The binder covered a surface of phenylacetate-coenzyme A ligase, from a Clostridiales bacterium, made up of a helical segment, a nearby strand and the loop beyond it. The binder was a 121-residue nanobody (VHH), numbered here sequentially rather than by an antibody scheme. All structures and binding changes were computed, not measured.

Target sequence: MDKVKGRSDDMLKIRGVNVFPSQIESVIVGNDKIGGHYQLVVRREGFADTLEVKVELVDAKILESFQDIEKLKKDLQHNLETVLGIQCKITILEPKTLERFVGKAQRIVDLRSK

Starting nanobody: QVQLVESGGGLVQAGDSLRLSCAASGLTSSILHMGWFRQAPGREREFVASIRWSTGRTYGTDSVKGRFAISRDNAKNTMYLQMNSLKPEDTAVYYCAALLLIRGVLLDTYWGQGTQVTVSS

Predicted starting complex, target first:
């Protein structure tokens, strides 16, 4: 059996690392500048998989500080990479931009083949 | 697409002044902020100064306060950094950055290629 076929409903394998949405959620809950809604986008780019994590600002007033937005992006990148063990791209959206999903699998957009 | 082009860097002595420019082109979206960040070798990129594009309100990190002044020419989509009383610790590659709101919802930061500022003692 291939190591991918037996994975749980929400698990992603990216560059040999098992990635669970609950790991993403743990970082999101710990940051008071972003909301609880997220989307994961996985792509194959050249010879490597890439992971994009899309999050929303909790309040549009955060946009008033360029320094704070860049610090937020840097902090999220660091915390996610630490928890996940892989590098990821952070995309920050305005409040209430992402679709509201009930299930964890609905938050995953896997664009690698198929 | 969006391009940011810095100019005005160079080699100067402590106490000298320099003026950096950053011209933005290819804009199809609103600029929220433009700003300057700098990176010395082996260090993380750090914030220097920024300007809220719609209002002209300026912000600056404490280490440059009173020495650097940021300004803009709204008609030319150009931002400037006047750097006075330069110190060797100001030596870095200076990057222009623009925070844009894409399609009304997506926040993205565009970066220039950087311009070297070297301050000798």
């Amino acid at each position: 059996m291939d190591k991918v076929k037996g994975r749980s409903d929400d698990m992603l394998k990216i560059r040999g690392v098992n990635v669970f949405p609950s790991q993403i959620e743990s970082v999101i809950v710990g940051n008071d500048k972003i909301g609880g809604h997220y989307q994961l986008v996985v792509r194959r780019e050249g010879f490597a998989d890439t992971l994009e994590v899309k999050v929303e600002l909790v309040d549009a007033k955060i946009l008033e500080s360029f320094q704070d937005i860049e610090k937020l992006k840097k902090d999220l990148q660091h915390n996610l990479e630490t928890v996940l063990g892989i590098q990821c791209k952070i995309t920050i959206l305005e409040p209430k931009t992402l679709e509201r999903f009930v299930g964890k699998a609905q938050r995953i957009v896997d664009l690698r083949s198929k | 697409q969006v391009q940011l082009v810095e100019s005005g860097g160079g080699l100067v002595q402590a106490g000298d002044s320099l003026r950096l420019s950053c011209a933005a082109s290819g804009l199809t979206s609103s600029i929220l902020h433009m700003g300057w960040f700098r990176q010395a070798p082996g260090r993380e990129r750090e914030f220097v100064a920024s300007i809220r594009w719609s209002t002209g309100r300026t912000y600056g990190t404490d280490s440059v306060k009173g020495r650097f002044a940021i300004s803009r020419d709204n008609a030319k989509n150009t931002m400037y950094l006047q750097m006075n009383s330069l110190k060797p610790e100001d030596t870095a590659v200076y990057y222009c950055a623009a925070l844009l709101l894409i399609r009304g919802v997506l926040l993205d930061t565009y970066w220039g290629q950087g311009t070297q500022v070297t301050v000798s003692s």

In the starting model, nanobody residues H33, F37, S50, A97, L99 and T109 surrounded F66 on the target's helix, while CDR3 formed backbone hydrogen bonds with the target's I92 and E94. Each mutant was built on the running best, initially this design.

## Mutant 1: H33N

For H33N in CDR1, predicted binding to the target was lower. Asparagine kept the hydrogen bond to the backbone of target L63 and the contact with F66, but no longer lay against E64, which may explain the cost. H33 stayed.

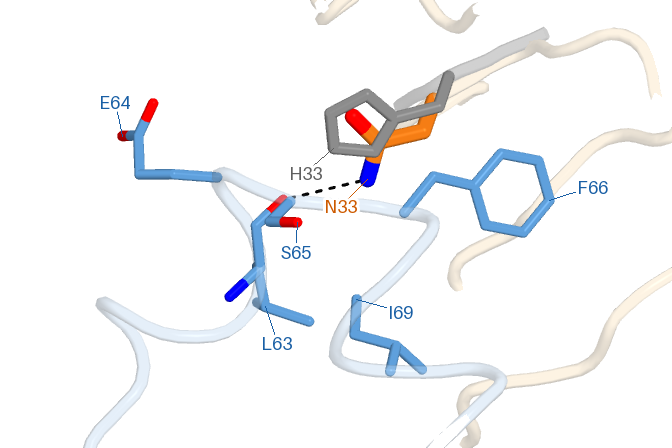
H33N near target L63, E64 and F66, with the old side chain gray, the new one orange and target residues blue. Dashes in these pictures mark polar contacts in a single prediction; a bond that most other predictions lack is treated as absent in the text.

## Mutant 2: V105T

The V105T mutant was expected to bind as well as the running best. Either CDR3 residue touched target T97 and bonded to E94 through the backbone, which needs no particular side chain. Nanobody Y59 gained a hydrogen bond to the backbone of target E64 without evident benefit, and V105 was kept.

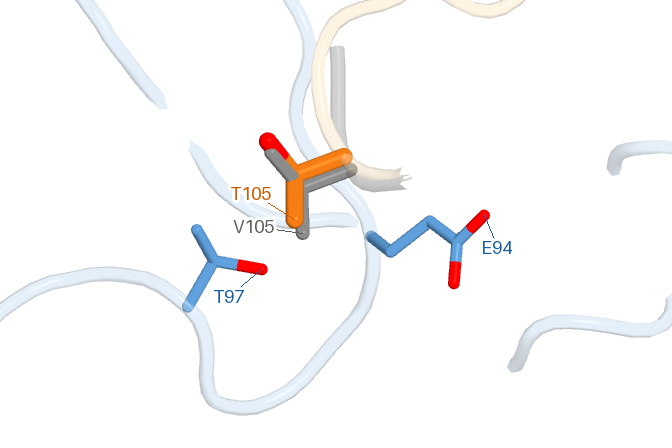
V105T beside target E94 and T97.

## Mutant 3: G35W

When introduced into CDR1, G35W severely impaired predicted binding and was discarded. Glycine had only grazed target F66, and the mutant could not be placed reliably on the target. The bulky indole probably took up space that F66 needed.

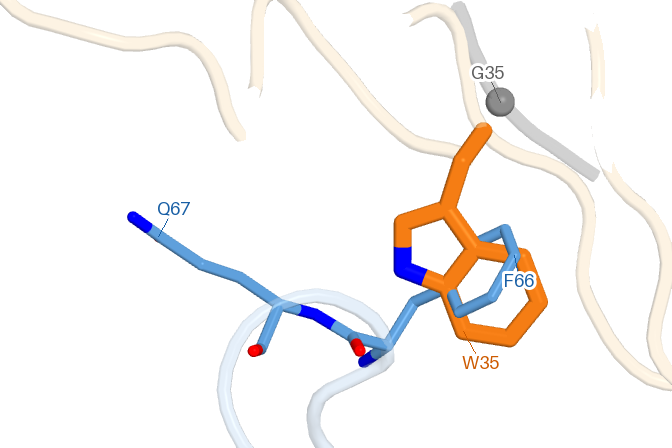
G35W laid onto the earlier pose, with target F66 and Q67.

## Mutant 4: L106D

For L106D in CDR3, modelled binding was steady. Leucine had rested against target T91 and L93, whereas aspartate reached only L93. Tolerance of a charge suggested a partly exposed position. The mutation was not adopted.

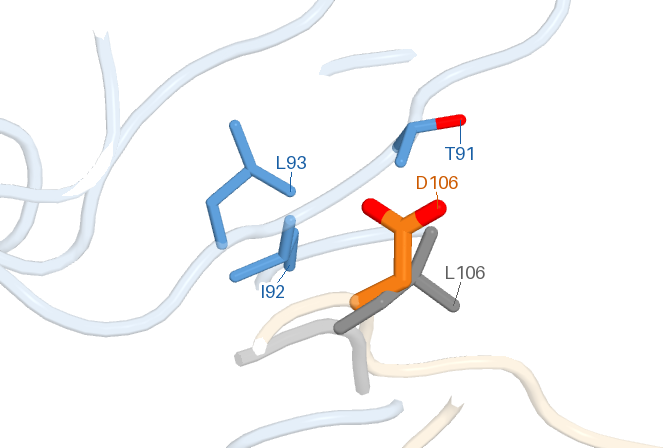
L106D beside target T91, I92 and L93.

## Mutant 5: L107Y

The L107Y mutant was predicted to bind more tightly and became the running best. This CDR3 position kept its contacts with target L63 and I92, including the backbone bond to I92, and traded L57 for L93 and E94. Tyrosine also hydrogen-bonded to E94, which lost its contact with nanobody L101. A broad ring with a polar tip plausibly suited this partly hydrophobic, partly acidic patch.

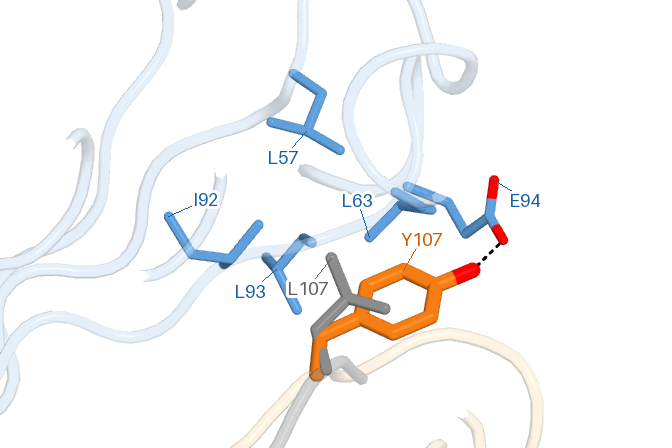
L107Y among target L57, L63, I92, L93 and E94.

## Mutant 6: L106V

Introducing L106V had no appreciable effect on computed binding, so L106 remained. Like aspartate, valine touched target L93 but not T91, again suggesting that the T91 contact was worth little.

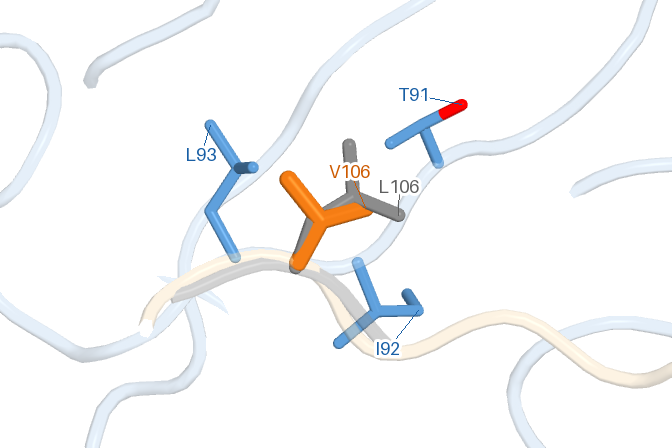
L106V beside target T91, I92 and L93.

## Mutant 7: L32T

For L32T in CDR1, predicted binding was lower, and leucine was retained. The shorter, more polar threonine lost the hydrophobic contact with target L63. Neighbouring H33 also lost its hydrogen bond to L63 and shifted from target E64 to S65, which nanobody Y59 now touched too. Leucine may therefore have helped to seat the loop.

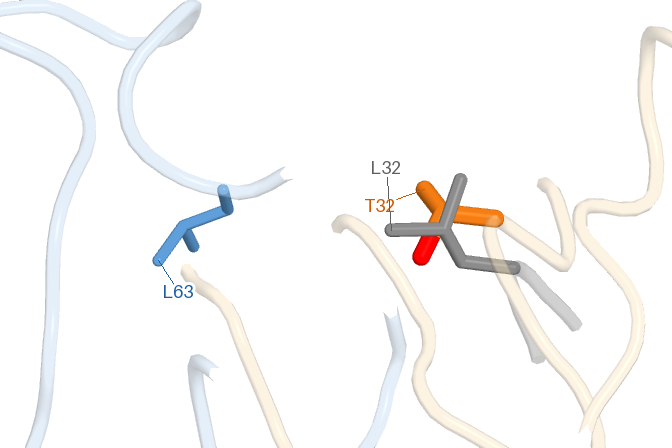
L32T next to target L63.

## Mutant 8: H33N and T109P

The double mutant H33N/T109P was expected to bind more tightly than the running best, and both mutations were carried forward. N33 again held target L63 and F66 while releasing E64. In CDR3, proline preserved threonine's packing against target F66 and E70 but gave up hydrogen bonds to E70 and K73.

Elsewhere, nanobody R52 and Y59 gained contact with target E64, and Y59 with S65. Nanobody F37 lost target E70, and V105 lost E94 and T97. Proline's constrained backbone may have rearranged CDR3. H33N had been unfavourable earlier, but T109P was never tried alone, so the gain could be assigned only to the pair.

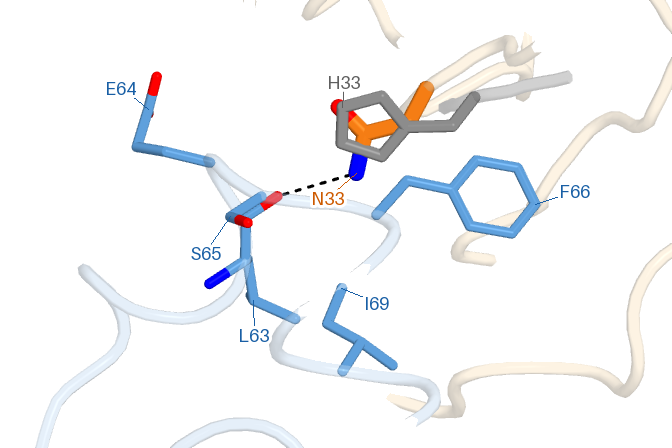
H33N in the double mutant, near target L63, E64 and F66.

## Mutant 9: Y59H

Placed in CDR2, Y59H left modelled binding essentially unchanged and was not kept. The smaller ring touched target S65 but no longer E64, so the latter contact appeared dispensable here.

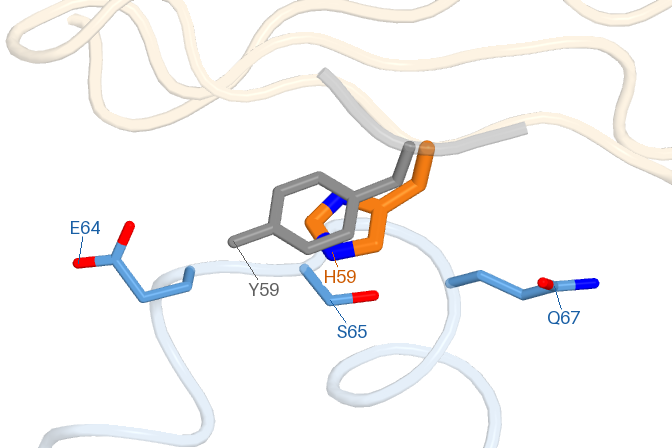
Y59H beside target E64, S65 and Q67.

## Mutant 10: L106V

For L106V on this newer background, predicted binding was higher, giving a new running best. CDR3 had apparently slipped by one residue along the target strand since mutant 6, because position 106 now made the backbone bond to target I92. Leucine there contacted L63, I69 and I92, while valine kept only the bond and packing with I92. Lost contacts did not explain the gain, but β-branched valine favours extended backbones and may have steadied the pairing.

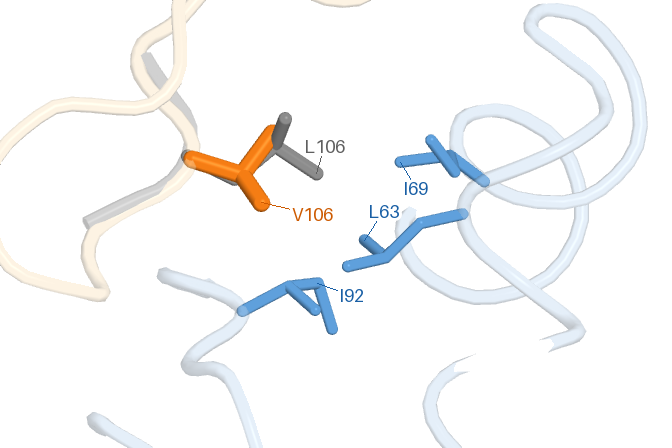
L106V among target L63, I69 and I92.

## Mutant 11: R57T and V105T

The R57T/V105T mutant was expected to match the running best in binding and was not adopted. Neither residue at CDR2 position 57 engaged the target consistently, and T105 lay against target L93 as the similarly shaped valine had.

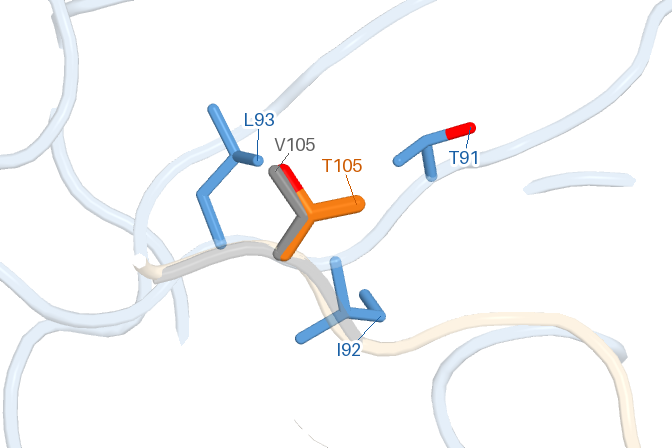
V105T in the double mutant, beside target T91, I92 and L93.

## Mutant 12: V105T

Introduced alone, V105T made no real difference to predicted binding. Contact with target L93 persisted, suggesting that a hydroxyl could stand in for a methyl group there. Valine stayed.

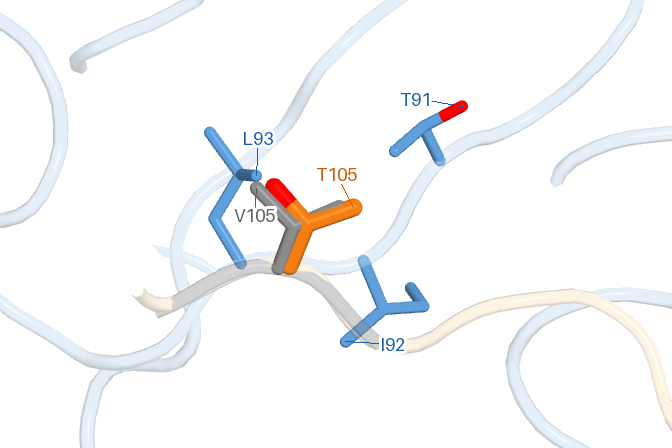
V105T beside target T91, I92 and L93.

## Mutant 13: R57T

For R57T alone, computed binding was steady, as suited a position with no lasting target contact before or after. Mutant 11 thus seemed to hide no opposing effects. Arginine stayed.

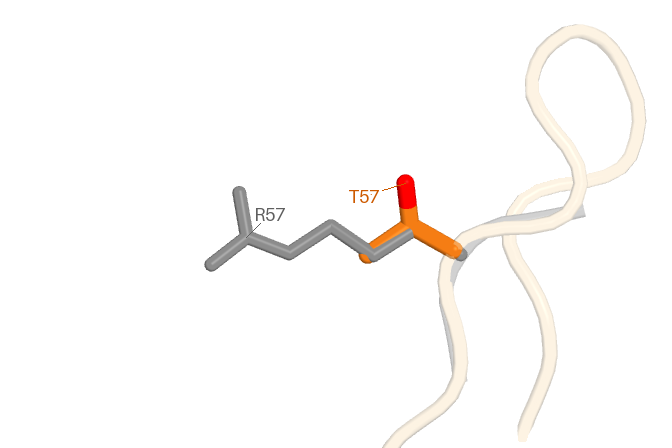
R57T, with no target residue close enough to draw.

## Mutant 14: L101I

The L101I mutant was predicted to bind about as well as the running best, which was retained. Both isomers rested against target E94 from CDR3, so the position of the branch appeared unimportant.

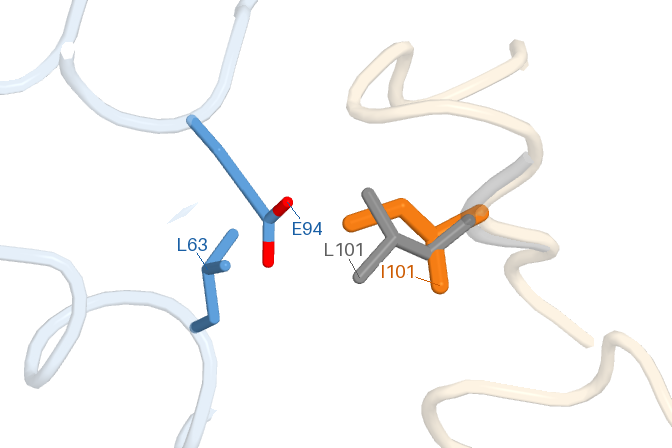
L101I near target L63 and E94.

## Mutant 15: N33K

When introduced into this binder, N33K greatly impaired modelled binding and was rejected. Lysine kept asparagine's interactions with target L63 and F66, and added packing against E64 and a hydrogen bond to its backbone. However, nanobody R52 lost its packing against E64, and nanobody D108 its salt bridge with target K89. A long, charged side chain beside F66 may have been costly to bury and disturbed the wider interface.

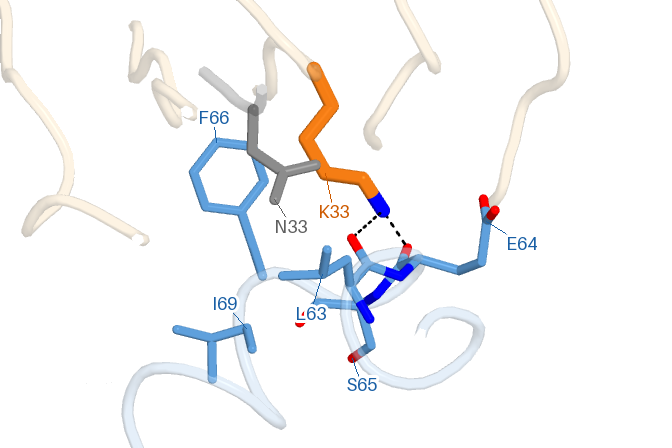
N33K near target L63, E64 and F66.

## Mutant 16: S50F

For S50F in CDR2, predicted binding was far lower, and serine was kept. Serine had sat directly against target F66, and the mutant yielded no dependable binding geometry. As with G35W, a large ring probably crowded the pocket.

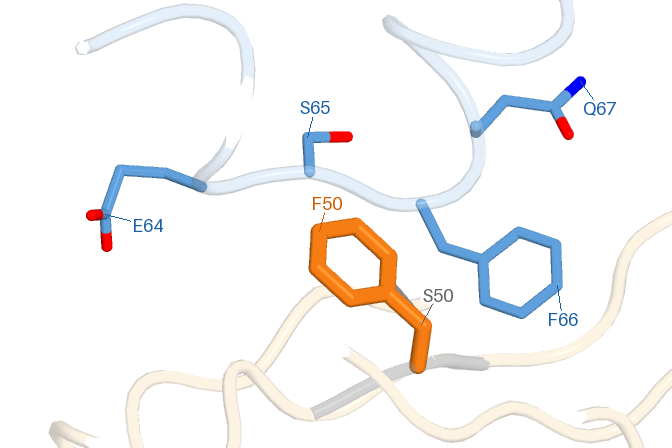
S50F laid onto the earlier pose, with target E64, S65, F66 and Q67.

## Mutant 17: R52N

The R52N mutant was expected to bind as well as the running best and was not carried forward. The CDR2 arginine had packed against target E64 and formed a salt bridge with it, whereas asparagine merely brushed L63 and E64. The bridge apparently added little, perhaps because water competed for both charges.

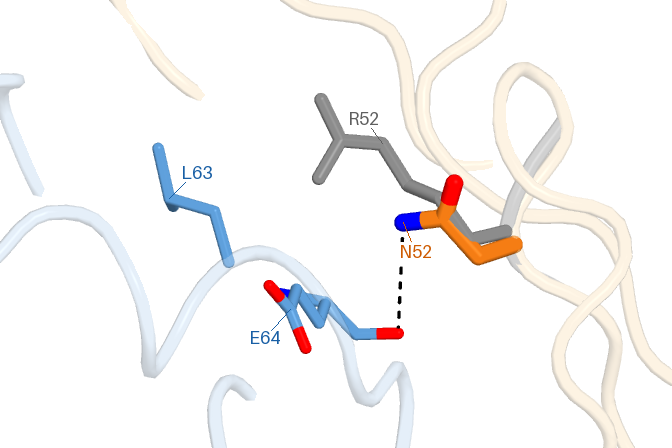
R52N near target L63 and E64.

## The final design and its interface

The overall best design carried H33N, L106V, L107Y and T109P. It was predicted to bind far better than the starting nanobody, with a confidently modelled interface.

Final nanobody: QVQLVESGGGLVQAGDSLRLSCAASGLTSSILNMGWFRQAPGREREFVASIRWSTGRTYGTDSVKGRFAISRDNAKNTMYLQMNSLKPEDTAVYYCAALLLIRGVVYDPYWGQGTQVTVSS

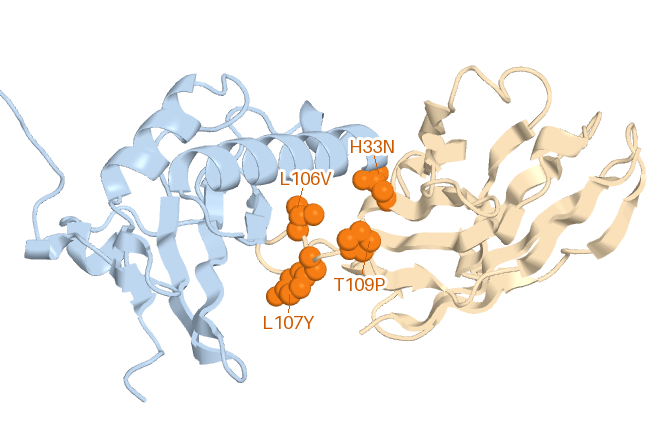
The final complex, with the target pale blue, the binder pale orange and side chains that differ from the start as orange spheres.

The predictions favoured a close-fitting pocket for target F66, lined by nanobody N33, F37, S50, A97, L99 and P109, with hydrophobic L32 against target L63 alongside. Asparagine at 33 was favoured only in a design that also carried proline at 109.

The second anchor was backbone pairing, from nanobody G104 and V106 to target E94 and I92, and in that alignment valine was preferred to leucine at 106. Tyrosine at 107 helped when introduced but was not among the final contacts, leaving its later role uncertain. Nanobody D108 formed salt bridges with target K73 and K89, although it was never varied. Nanobody positions 52, 57, 59, 101 and 105 tolerated the substitutions tried.

Overall, the predictions favoured binders that preserved this pairing and kept positions 35 and 50 small, while avoiding aromatic bulk at those two sites, lysine at 33 and a short polar residue at 32.